# Side-chain changes in an antibody Fv against a UBP-type domain

An arginine on a loop rich in proline and glutamate is the landmark of this site on the target, a UBP-type domain-containing protein. The starting antibody Fv surrounds it with aromatic rings and pairs its charge with an aspartate.

Target sequence: MKQCTHADALPHPEPEPRSETCPECLAEGTDPVQLRLCLVCGHVGCCDSSPRQHATAHHKETGHPVMRTFEPGENWRWCFVDHVLV

Starting Fv: VH: EVQLVQSGAEVKKPGESLKISCKGSGYTFTDYWIGWVRQMPGKGLEWMGDIFPDSSYTTYSEKFKVQVTISADKSISTAYLQWSSLKASDTAMYYCARWLNMREPQAGPAYGYWGQGTLVTVSS VL: DIVMTQTPLSLSVTPGQPASISCRSSQSLLGSYGNTYLHWYLQKPGQSPQLLIYKVSNRASGVPDRFSGSGSGTDFTLKISRVEAEDVGVYYCSQFLTGLLTFGQGTKVEIK

Co-folded model of the target and the binder:
Amino acid sequence: MKQCTHADALPHPEPEPRSETCPECLAEGTDPVQLRLCLVCGHVGCCDSSPRQHATAHHKETGHPVMRTFEPGENWRWCFVDHVLV
Amino acid sequence: EVQLVQSGAEVKKPGESLKISCKGSGYTFTDYWIGWVRQMPGKGLEWMGDIFPDSSYTTYSEKFKVQVTISADKSISTAYLQWSSLKASDTAMYYCARWLNMREPQAGPAYGYWGQGTLVTVSS
Amino acid sequence: DIVMTQTPLSLSVTPGQPASISCRSSQSLLGSYGNTYLHWYLQKPGQSPQLLIYKVSNRASGVPDRFSGSGSGTDFTLKISRVEAEDVGVYYCSQFLTGLLTFGQGTKVEIK
Repeated sequence: MKQCTHADALPHPEPEPRSETCPECLAEGTDPVQLRLCLVCGHVGCCDSSPRQHATAHHKETGHPVMRTFEPGENWRWCFVDHVLV
Repeated sequence: EVQLVQSGAEVKKPGESLKISCKGSGYTFTDYWIGWVRQMPGKGLEWMGDIFPDSSYTTYSEKFKVQVTISADKSISTAYLQWSSLKASDTAMYYCARWLNMREPQAGPAYGYWGQGTLVTVSS
Repeated sequence: DIVMTQTPLSLSVTPGQPASISCRSSQSLLGSYGNTYLHWYLQKPGQSPQLLIYKVSNRASGVPDRFSGSGSGTDFTLKISRVEAEDVGVYYCSQFLTGLLTFGQGTKVEIK
């Protein structure tokens, strides 16, 4: 299993979510399947199963390395840099 | 102590460019969203957009996205609002504001700290 | 854009009397994930705005308990139980549901 230090480098505690929906999806008129929360800045974006994959796009634009699920009842984080759960 | 200090008042003519500034101190500048708010004389508040300075990731209100540029220079803890060609209708007070808290679950995205404002007057 | 509509736009109050300001949104602000980003700001004469109430009902630090917020969905209310001279100014509601902030048009509160 890959080791990842990006989660350890995150500011604590996690940021406040910036929105209750994916703002890019709203602007483009698309529907997210699931939402993700950027653990650096609080950006809320749609998951990779969504048509537009805005959480991944946010990572590519900003370099912010770690997100978590923003779905009720789920408890996992993902590192985009190392491609591992953290 | 968290402070946002804005550049001084500006008197400009239509067609001129302008860049006004908002310097943050007393906190880690790159960790917080900074927003810009316009208030025309005698009018209410209008949100223009914001920036996350670490990456310069910006969001604009639809009304303002082709009218202004929001930017930041994180090396000097300063956010900017910029026009390439001012119009008389740009005459207003402009505020910068920072989220109250980035990482406390109580506040969410609310502007808890505000600059003193920069008055921009555009007249022939 | 989510339109925020305040009523009344102007309010003249005898000191010591209650005041109530309504804020209505053009769509529900009830978030699917448990957040309602409805905030209230006060701009006193000649000053920058200041945060008064966040997330519907939470008072910002230093805000007296005579200020209270309530509401859900599309209908929100700011109440001042006993208006004092220092409460004069313009009150704005705002929403941040979509990551694009909009303000209400403001409610001017004066002492008569």

The structures and binding effects described here, however plausible, are computed rather than measured. Antibody residues are marked HC (heavy chain) or LC (light chain), and unmarked residues belong to the target. Numbering is sequential along each chain.

## Step 1: LC phenylalanine 96 to asparagine

This CDR-L3 change improves predicted affinity for the target. LC Phe96 rests against Arg18, the landmark arginine, whereas LC Asn96 hydrogen-bonds to its backbone. New hydrogen bonds also join HC Thr59 to Arg18 and HC Tyr57 to His43. A small amide probably suits this spot because it satisfies a main-chain polar group that a phenyl ring cannot. The variant becomes the template, the best design so far, on which further changes are made.

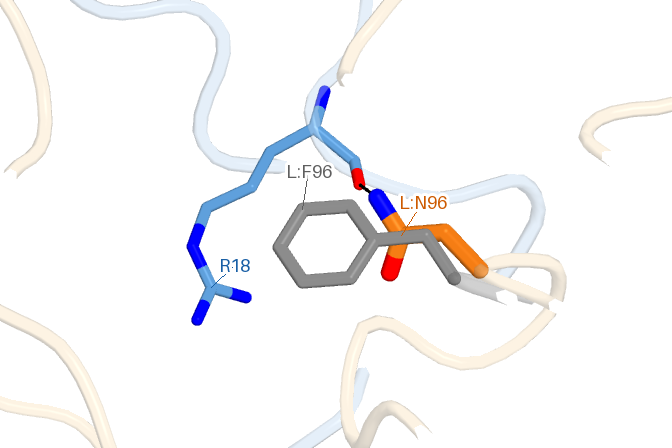
LC phenylalanine 96 to asparagine beside Arg18, with the old side chain gray, the new one orange and the target blue. Here and below, any dashes link polar atoms that lie close in one sampled model; the description keeps to bonds found in a majority of the models.

## Step 2: HC phenylalanine 52 to serine and HC proline 105 to leucine

Predicted affinity declines steeply from the template. In CDR-H2, HC Phe52 lies against Cys41 and His64, while HC Pro105 in CDR-H3 only grazes Glu16. The variant cannot be placed reliably on the target. Lost aromatic packing is a plausible cause, but this step does not separate the changes.

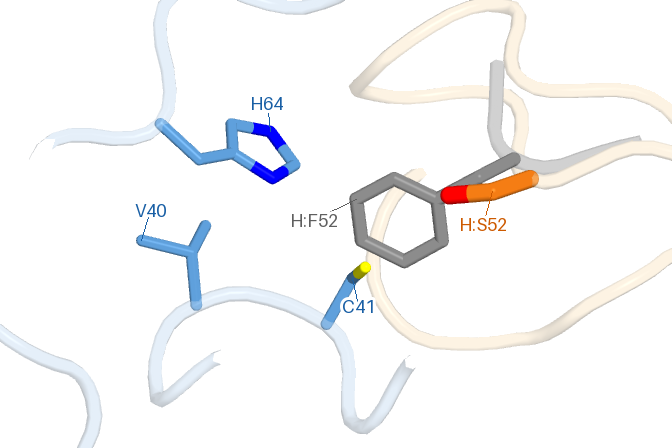
HC phenylalanine 52 to serine, with target Val40, Cys41 and His64.

## Step 3: HC arginine 103 to tyrosine and LC threonine 98 to glutamine

For modelled binding, this pair is highly detrimental. HC Arg103 runs along Pro11, Pro13 and Pro15 and hydrogen-bonds to the backbones of Pro13 and Val40. LC Thr98 touches Thr21 and Leu26. No dependable complex emerges for the variant. Tyrosine lacks arginine's spread of hydrogen-bond donors, and glutamine lacks threonine's compact branch; either could matter.

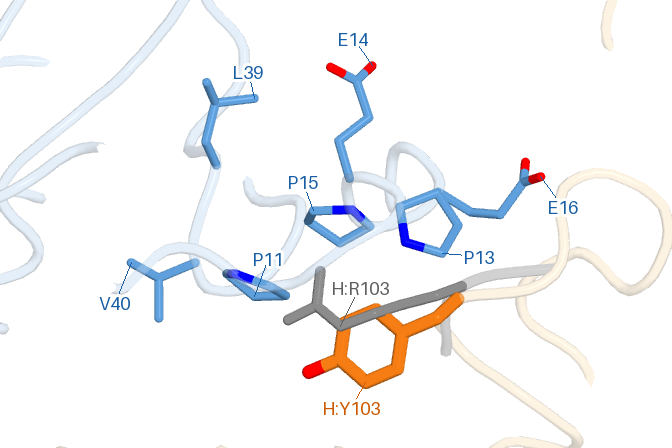
HC arginine 103 to tyrosine, near target Pro11, Pro13, Pro15 and Val40.

## Step 4: HC aspartate 54 to tyrosine and HC glutamine 106 to tyrosine

The bottom line is much poorer predicted binding. HC Asp54 hydrogen-bonds to His64 in the template, and HC Gln106 hardly reaches Glu16. With both tyrosines, the binding geometry is uncertain. Replacing the histidine's short carboxylate partner with a bulky ring may be responsible, though a disturbed CDR-H3 is also possible.

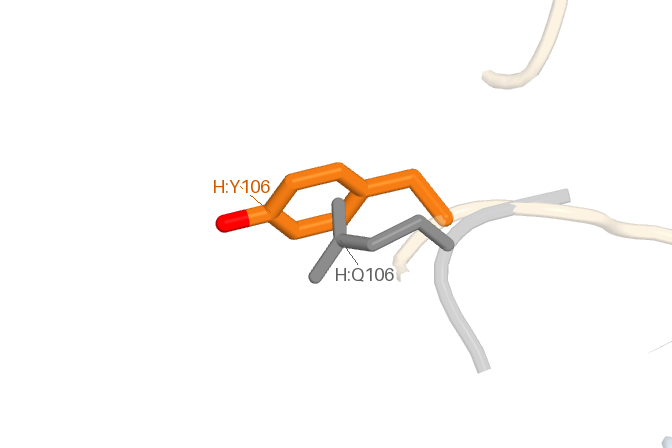
HC glutamine 106 to tyrosine, overlaid on the template's pose, with no target residue close enough to draw.

## Step 5: LC tyrosine 37 to phenylalanine

Removing this CDR-L1 hydroxyl weakens predicted affinity. The template's LC Tyr37 skims Glu16, Pro17 and Glu20. LC Phe37 settles against Pro17 and Ser19, but the hydrogen bonds from HC Tyr57 to His43 and HC Thr59 to Arg18 disappear. The hydroxyl may help position this polar target loop, a role that extra packing does not replace.

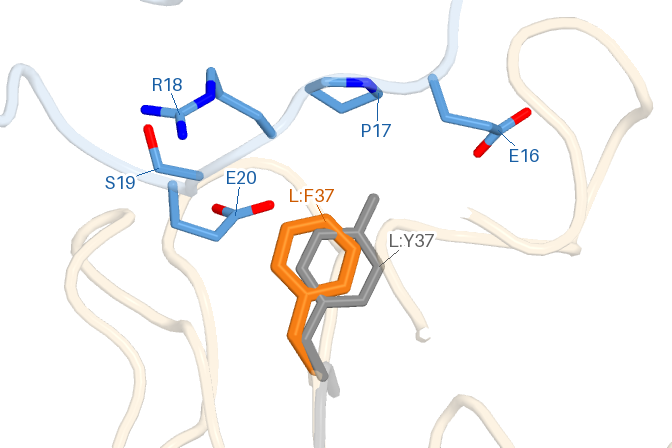
LC tyrosine 37 to phenylalanine, along target Glu16 through Glu20.

## Step 6: HC glycine 108 to proline

Computed affinity falls far below the template's. HC Gly108 makes only glancing contact with Glu16, and the proline variant has no trustworthy placement. With so little direct contact to lose, the likely cause is conformational: proline restricts the backbone and may forbid a CDR-H3 shape that glycine allows.

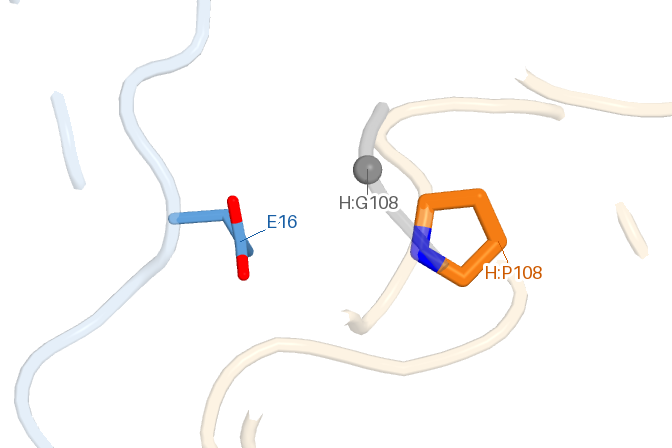
HC glycine 108 to proline, beside target Glu16.

## Step 7: HC proline 105 to tyrosine and LC glycine 31 to arginine

For predicted binding, the combination is severely detrimental. HC Pro105 brushes Glu16 and LC Gly31 brushes Glu20, and their replacement leaves no convincing bound arrangement. These faint contacts do not explain the loss, although added bulk could distort either loop.

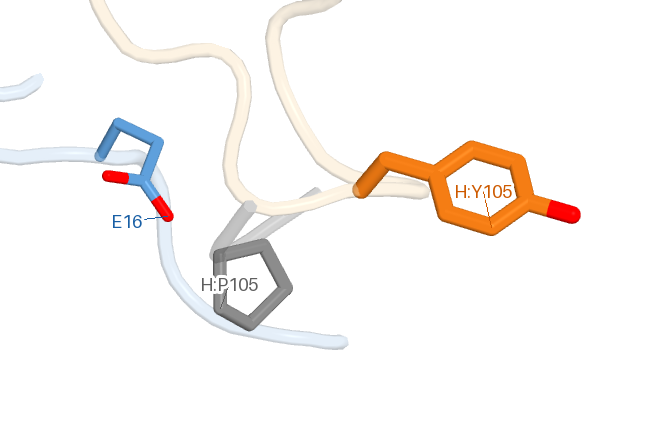
HC proline 105 to tyrosine, overlaid on the template's pose near target Glu16.

## Step 8: HC serine 55 to arginine and LC threonine 98 to asparagine

The net result is far poorer modelled binding. HC Ser55 sits against Thr62 on a target helix, and LC Thr98 against Thr21 and Leu26. The variant's contacts are too uncertain to read. Arginine may crowd the helix, while asparagine gives up a methyl group suited to Leu26. Neither effect is isolated.

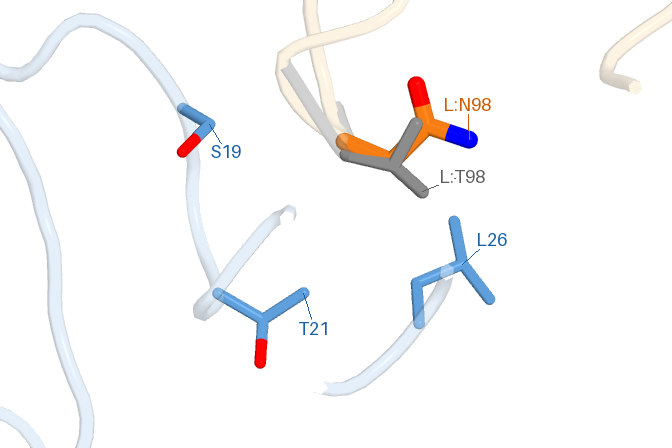
LC threonine 98 to asparagine, with target Ser19, Thr21 and Leu26.

## Step 9: LC glycine 31 to tyrosine

This change greatly weakens predicted affinity. LC Gly31 scarcely meets Glu20, yet tyrosine here is enough to leave the complex without a reliable model. CDR-L1 may need either the space that glycine leaves or the backbone angles it permits, which could also account for step 7.

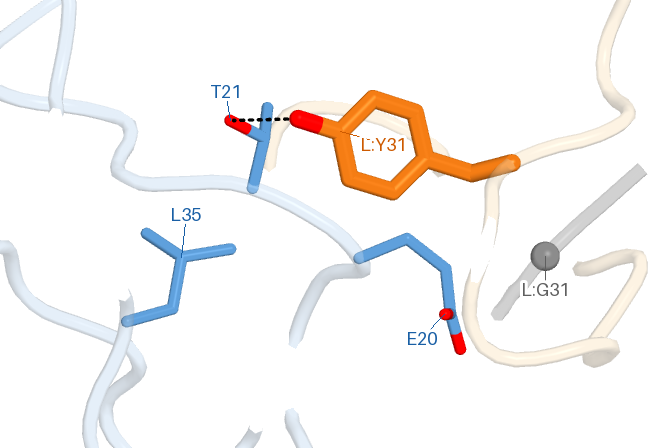
LC glycine 31 to tyrosine, with target Glu20, Thr21 and Leu35.

## Step 10: HC phenylalanine 52 to lysine

Expected affinity drops sharply relative to the template. HC Phe52 offers Cys41 and His64 a flat, nonpolar face; with lysine, the Fv finds no well-defined position. A flexible, charged chain is probably a poor substitute for that face and costly to shield from water.

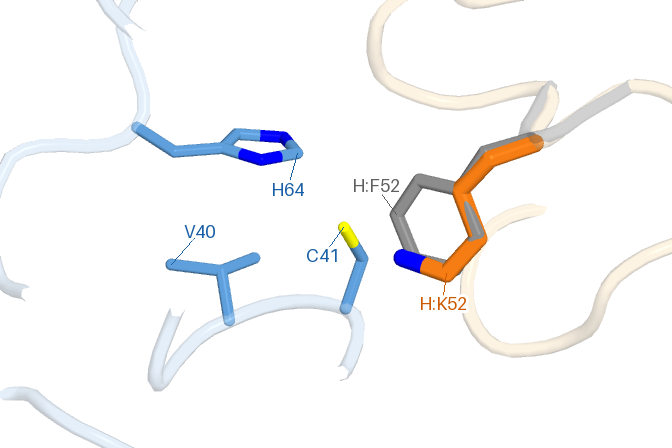
HC phenylalanine 52 to lysine, overlaid on the template's pose near target Val40, Cys41 and His64.

## Step 11: HC proline 105 to lysine and LC tyrosine 33 to methionine

For predicted binding, this pair is beneficial. Where HC Pro105 only grazes Glu16, HC Lys105 hydrogen-bonds to it through its own backbone, plausibly using the amide hydrogen that proline lacks. LC Tyr33 touches only Phe70 in the template, whereas LC Met33 spans Phe70, Glu71 and Pro72, and its backbone bonds to Glu20. Methionine's flexibility may help it follow this surface.

Elsewhere, LC Leu97 gains a main-chain hydrogen bond with Thr21, and HC Tyr57 loses its bond to His43. Neither change can be credited alone, and both enter the template.

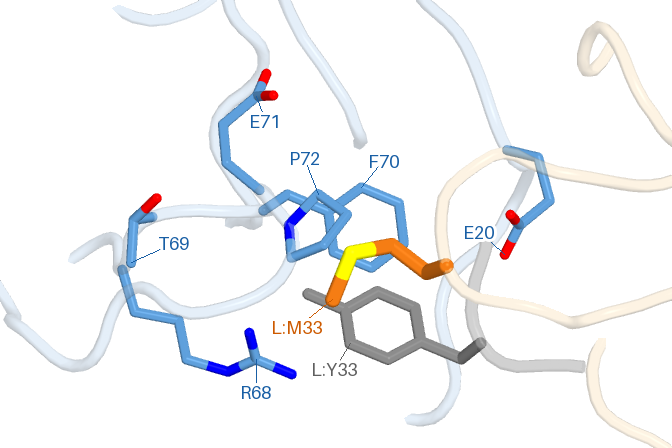
LC tyrosine 33 to methionine, near target Glu20, Phe70, Glu71 and Pro72.

## Step 12: HC arginine 103 to tryptophan

The bottom line here is poorer computed binding. HC Arg103 lines Pro11, Pro13 and Pro15 and bonds to the Val40 backbone. Tryptophan keeps Pro15 but shifts to His12 and Glu14, giving up that bond. HC Phe52 gains contact with Val40, while HC Thr59 and LC Gly99 lose their hold on Arg18. The indole apparently supplies surface without arginine's long polar reach.

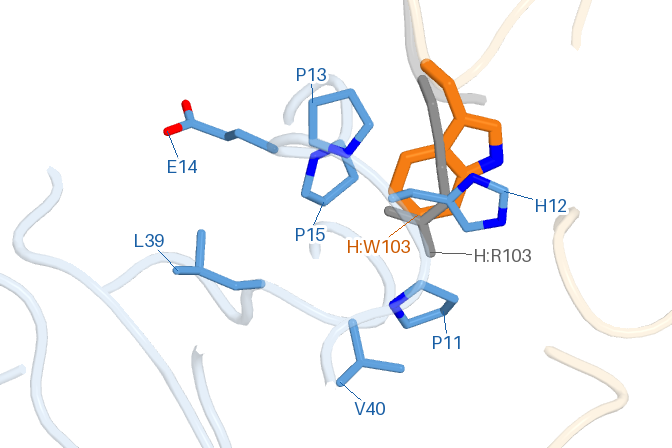
HC arginine 103 to tryptophan, with target Pro11 through Pro15, Leu39 and Val40.

## Step 13: HC methionine 102 to threonine

Threonine here weakens predicted affinity. HC Met102 leans on Cys41 and shares a main-chain hydrogen bond with Glu16; HC Thr102 retains only a faint touch on Glu16. The short, branched side chain probably cannot reach the cysteine and may pull the backbone out of register.

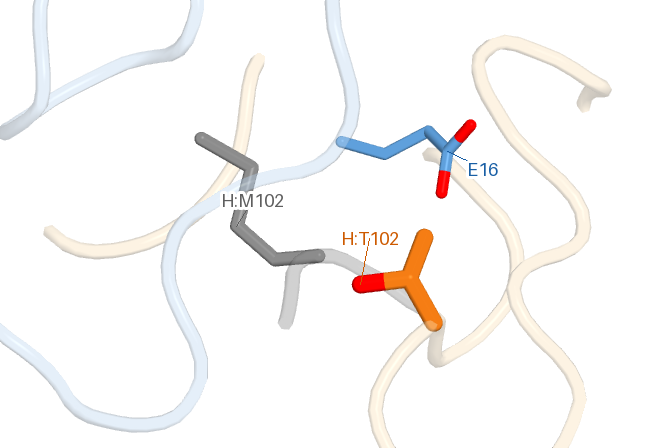
HC methionine 102 to threonine near target Glu16, with the old binder overlaid on the new pose.

## Step 14: LC leucine 97 to tyrosine

Modelled affinity improves over the template. Both residues lie against Glu20 and form main-chain hydrogen bonds with Glu20 and Thr21, so the local contacts do not explain the gain.

Farther away, LC Lys55 forms a salt bridge with Glu16, LC Ser32 meets Pro72, and framework HC Glu62 meets Ala27. Hydrogen bonds from HC Thr59 to Arg18 and LC Met33 to Glu20 are lost, as is LC Asn35's packing against Glu20. The larger ring may seat the Fv a little differently. LC Tyr97 joins the template.

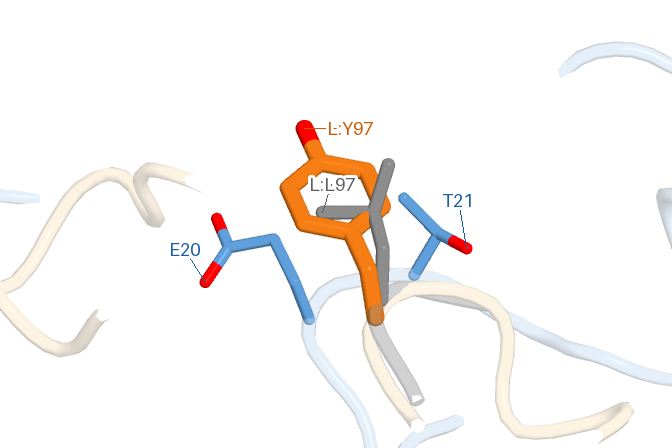
LC leucine 97 to tyrosine, beside target Glu20 and Thr21.

## Step 15: HC phenylalanine 52 to glutamate

For computed binding, glutamate is detrimental. It keeps the phenylalanine's contact with Cys41 but not with His64, and nearby HC Asp54 loses its hydrogen bond to that histidine. The ring may hold His64 in place for the aspartate, and neighbouring carboxylates may also repel each other.

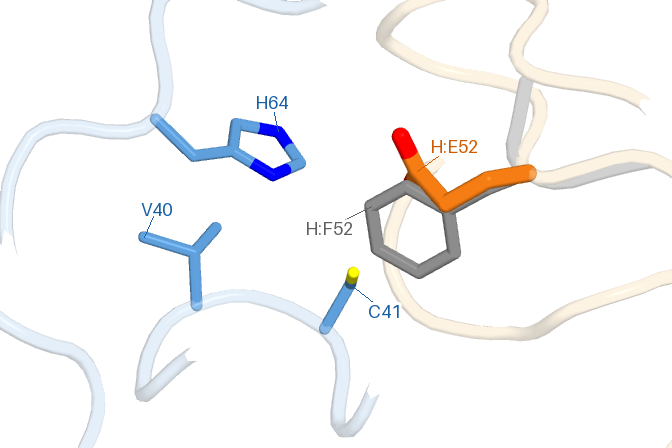
HC phenylalanine 52 to glutamate, with target Val40, Cys41 and His64.

## Step 16: LC glycine 31 to histidine

The result is much poorer predicted binding. Histidine, like glycine, hardly contacts Glu20. LC Tyr37 gains a hydrogen bond to the Pro17 backbone, but LC Ser32 parts from Pro72 and HC Glu62 from Ala27. These shifts seem small for such a loss. Taken with tyrosine and arginine, histidine suggests that CDR-L1 has little tolerance for bulk here.

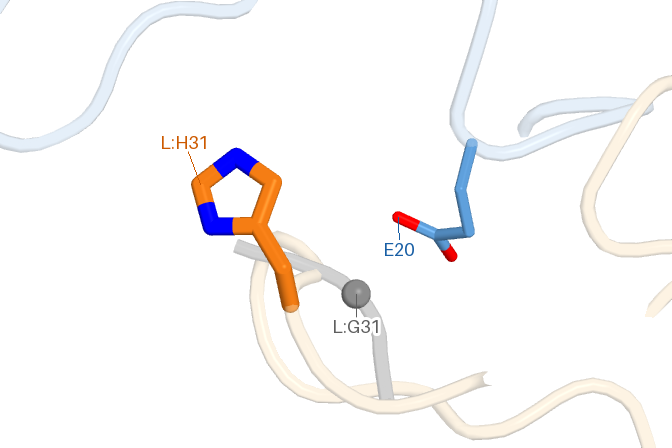
LC glycine 31 to histidine, beside target Glu20.

## Step 17: HC tryptophan 99 to asparagine and LC lysine 55 to asparagine

Together these changes weaken expected affinity. HC Trp99 flanks Arg18 and LC Lys55 pairs with Glu16, whereas neither asparagine keeps a consistent target contact. HC Thr59 also leaves Arg18, and LC Met33 leaves Glu71 and Pro72, although LC Leu100 picks up Ala27. The loss could reflect the missing ring, the missing charge or both.

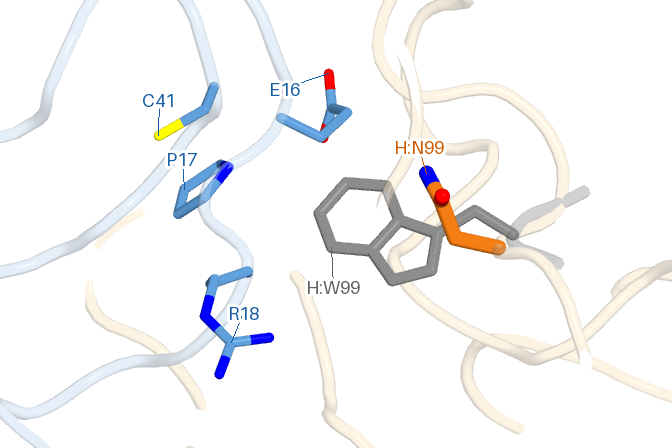
HC tryptophan 99 to asparagine, with target Glu16, Pro17, Arg18 and Cys41.

## Step 18: HC phenylalanine 52 to tryptophan and HC tyrosine 57 to arginine

Predicted affinity shows a large decline from the template. HC Trp52 preserves the packing against Cys41 and His64 and adds a hydrogen bond to His64. HC Tyr57 bonds to Glu24 and nestles among His43, His58, Glu61 and Thr62. Arginine instead forms salt bridges with Glu24 and Glu61 and hydrogen bonds with His43 and His58, still touching Thr62.

HC Pro109 gains contact with Glu16, but HC Asp54 loses its bond to His64, HC Thr59 leaves Arg18, and HC Glu62 leaves Ala27. The new polar contacts may not repay the cost of shedding water and tyrosine's packing, or the indole may crowd its neighbours. The template stands.

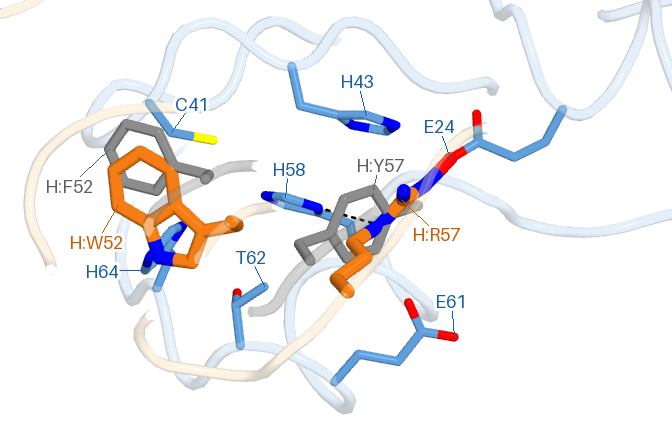
HC phenylalanine 52 to tryptophan and HC tyrosine 57 to arginine, among target Glu24, Cys41, His43, His58, Glu61, Thr62 and His64.

## The resulting design and what the target favors

The best design combines LC phenylalanine 96 to asparagine, HC proline 105 to lysine, LC tyrosine 33 to methionine and LC leucine 97 to tyrosine. It is predicted to bind far better than the start, with a confidently modelled interface.

Final Fv: VH: EVQLVQSGAEVKKPGESLKISCKGSGYTFTDYWIGWVRQMPGKGLEWMGDIFPDSSYTTYSEKFKVQVTISADKSISTAYLQWSSLKASDTAMYYCARWLNMREKQAGPAYGYWGQGTLVTVSS VL: DIVMTQTPLSLSVTPGQPASISCRSSQSLLGSMGNTYLHWYLQKPGQSPQLLIYKVSNRASGVPDRFSGSGSGTDFTLKISRVEAEDVGVYYCSQNYTGLLTFGQGTKVEIK

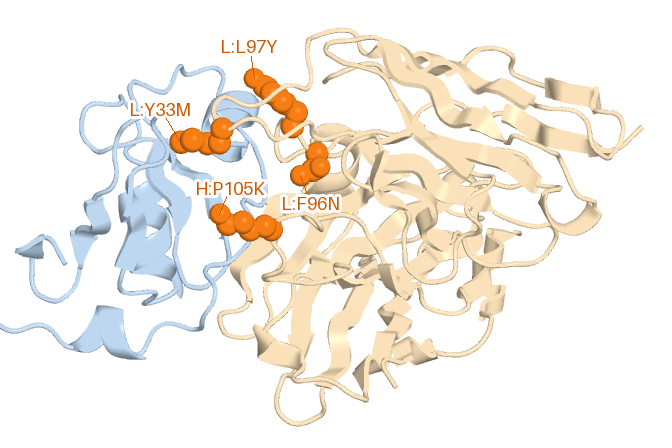
The whole final complex, with the target pale blue, the binder pale orange and side chains that differ from the start as orange spheres.

The predictions favor enclosing Arg18 with the rings of HC Trp33, HC Trp99 and HC Pro109, a carboxylate at HC Asp50, and a small hydrogen-bonding partner for its backbone at LC Asn96. Along the surrounding loop, they favor main-chain bonds from HC Met102 and HC Lys105 to Glu16 and from LC Tyr97 to Glu20 and Thr21, with LC Lys55 balancing Glu16's charge.

Around Cys41 and His64, the preferred models use an aromatic HC Phe52, a long nonpolar HC Met102 and a short acidic HC Asp54. HC Arg103 supplies reach and donors along the prolines, HC Tyr57 sets a ring against the helices, and flexible LC Met33 covers Phe70 through Pro72.

The predictions argue against bulk at LC Gly31, proline at HC Gly108, charge at HC Phe52, tryptophan at HC Arg103, threonine at HC Met102 and removal of the LC Tyr37 hydroxyl. The case for keeping HC Asp54, HC Ser55, HC Tyr57, HC Trp99 and LC Thr98 is less certain, because it rests on paired changes alone.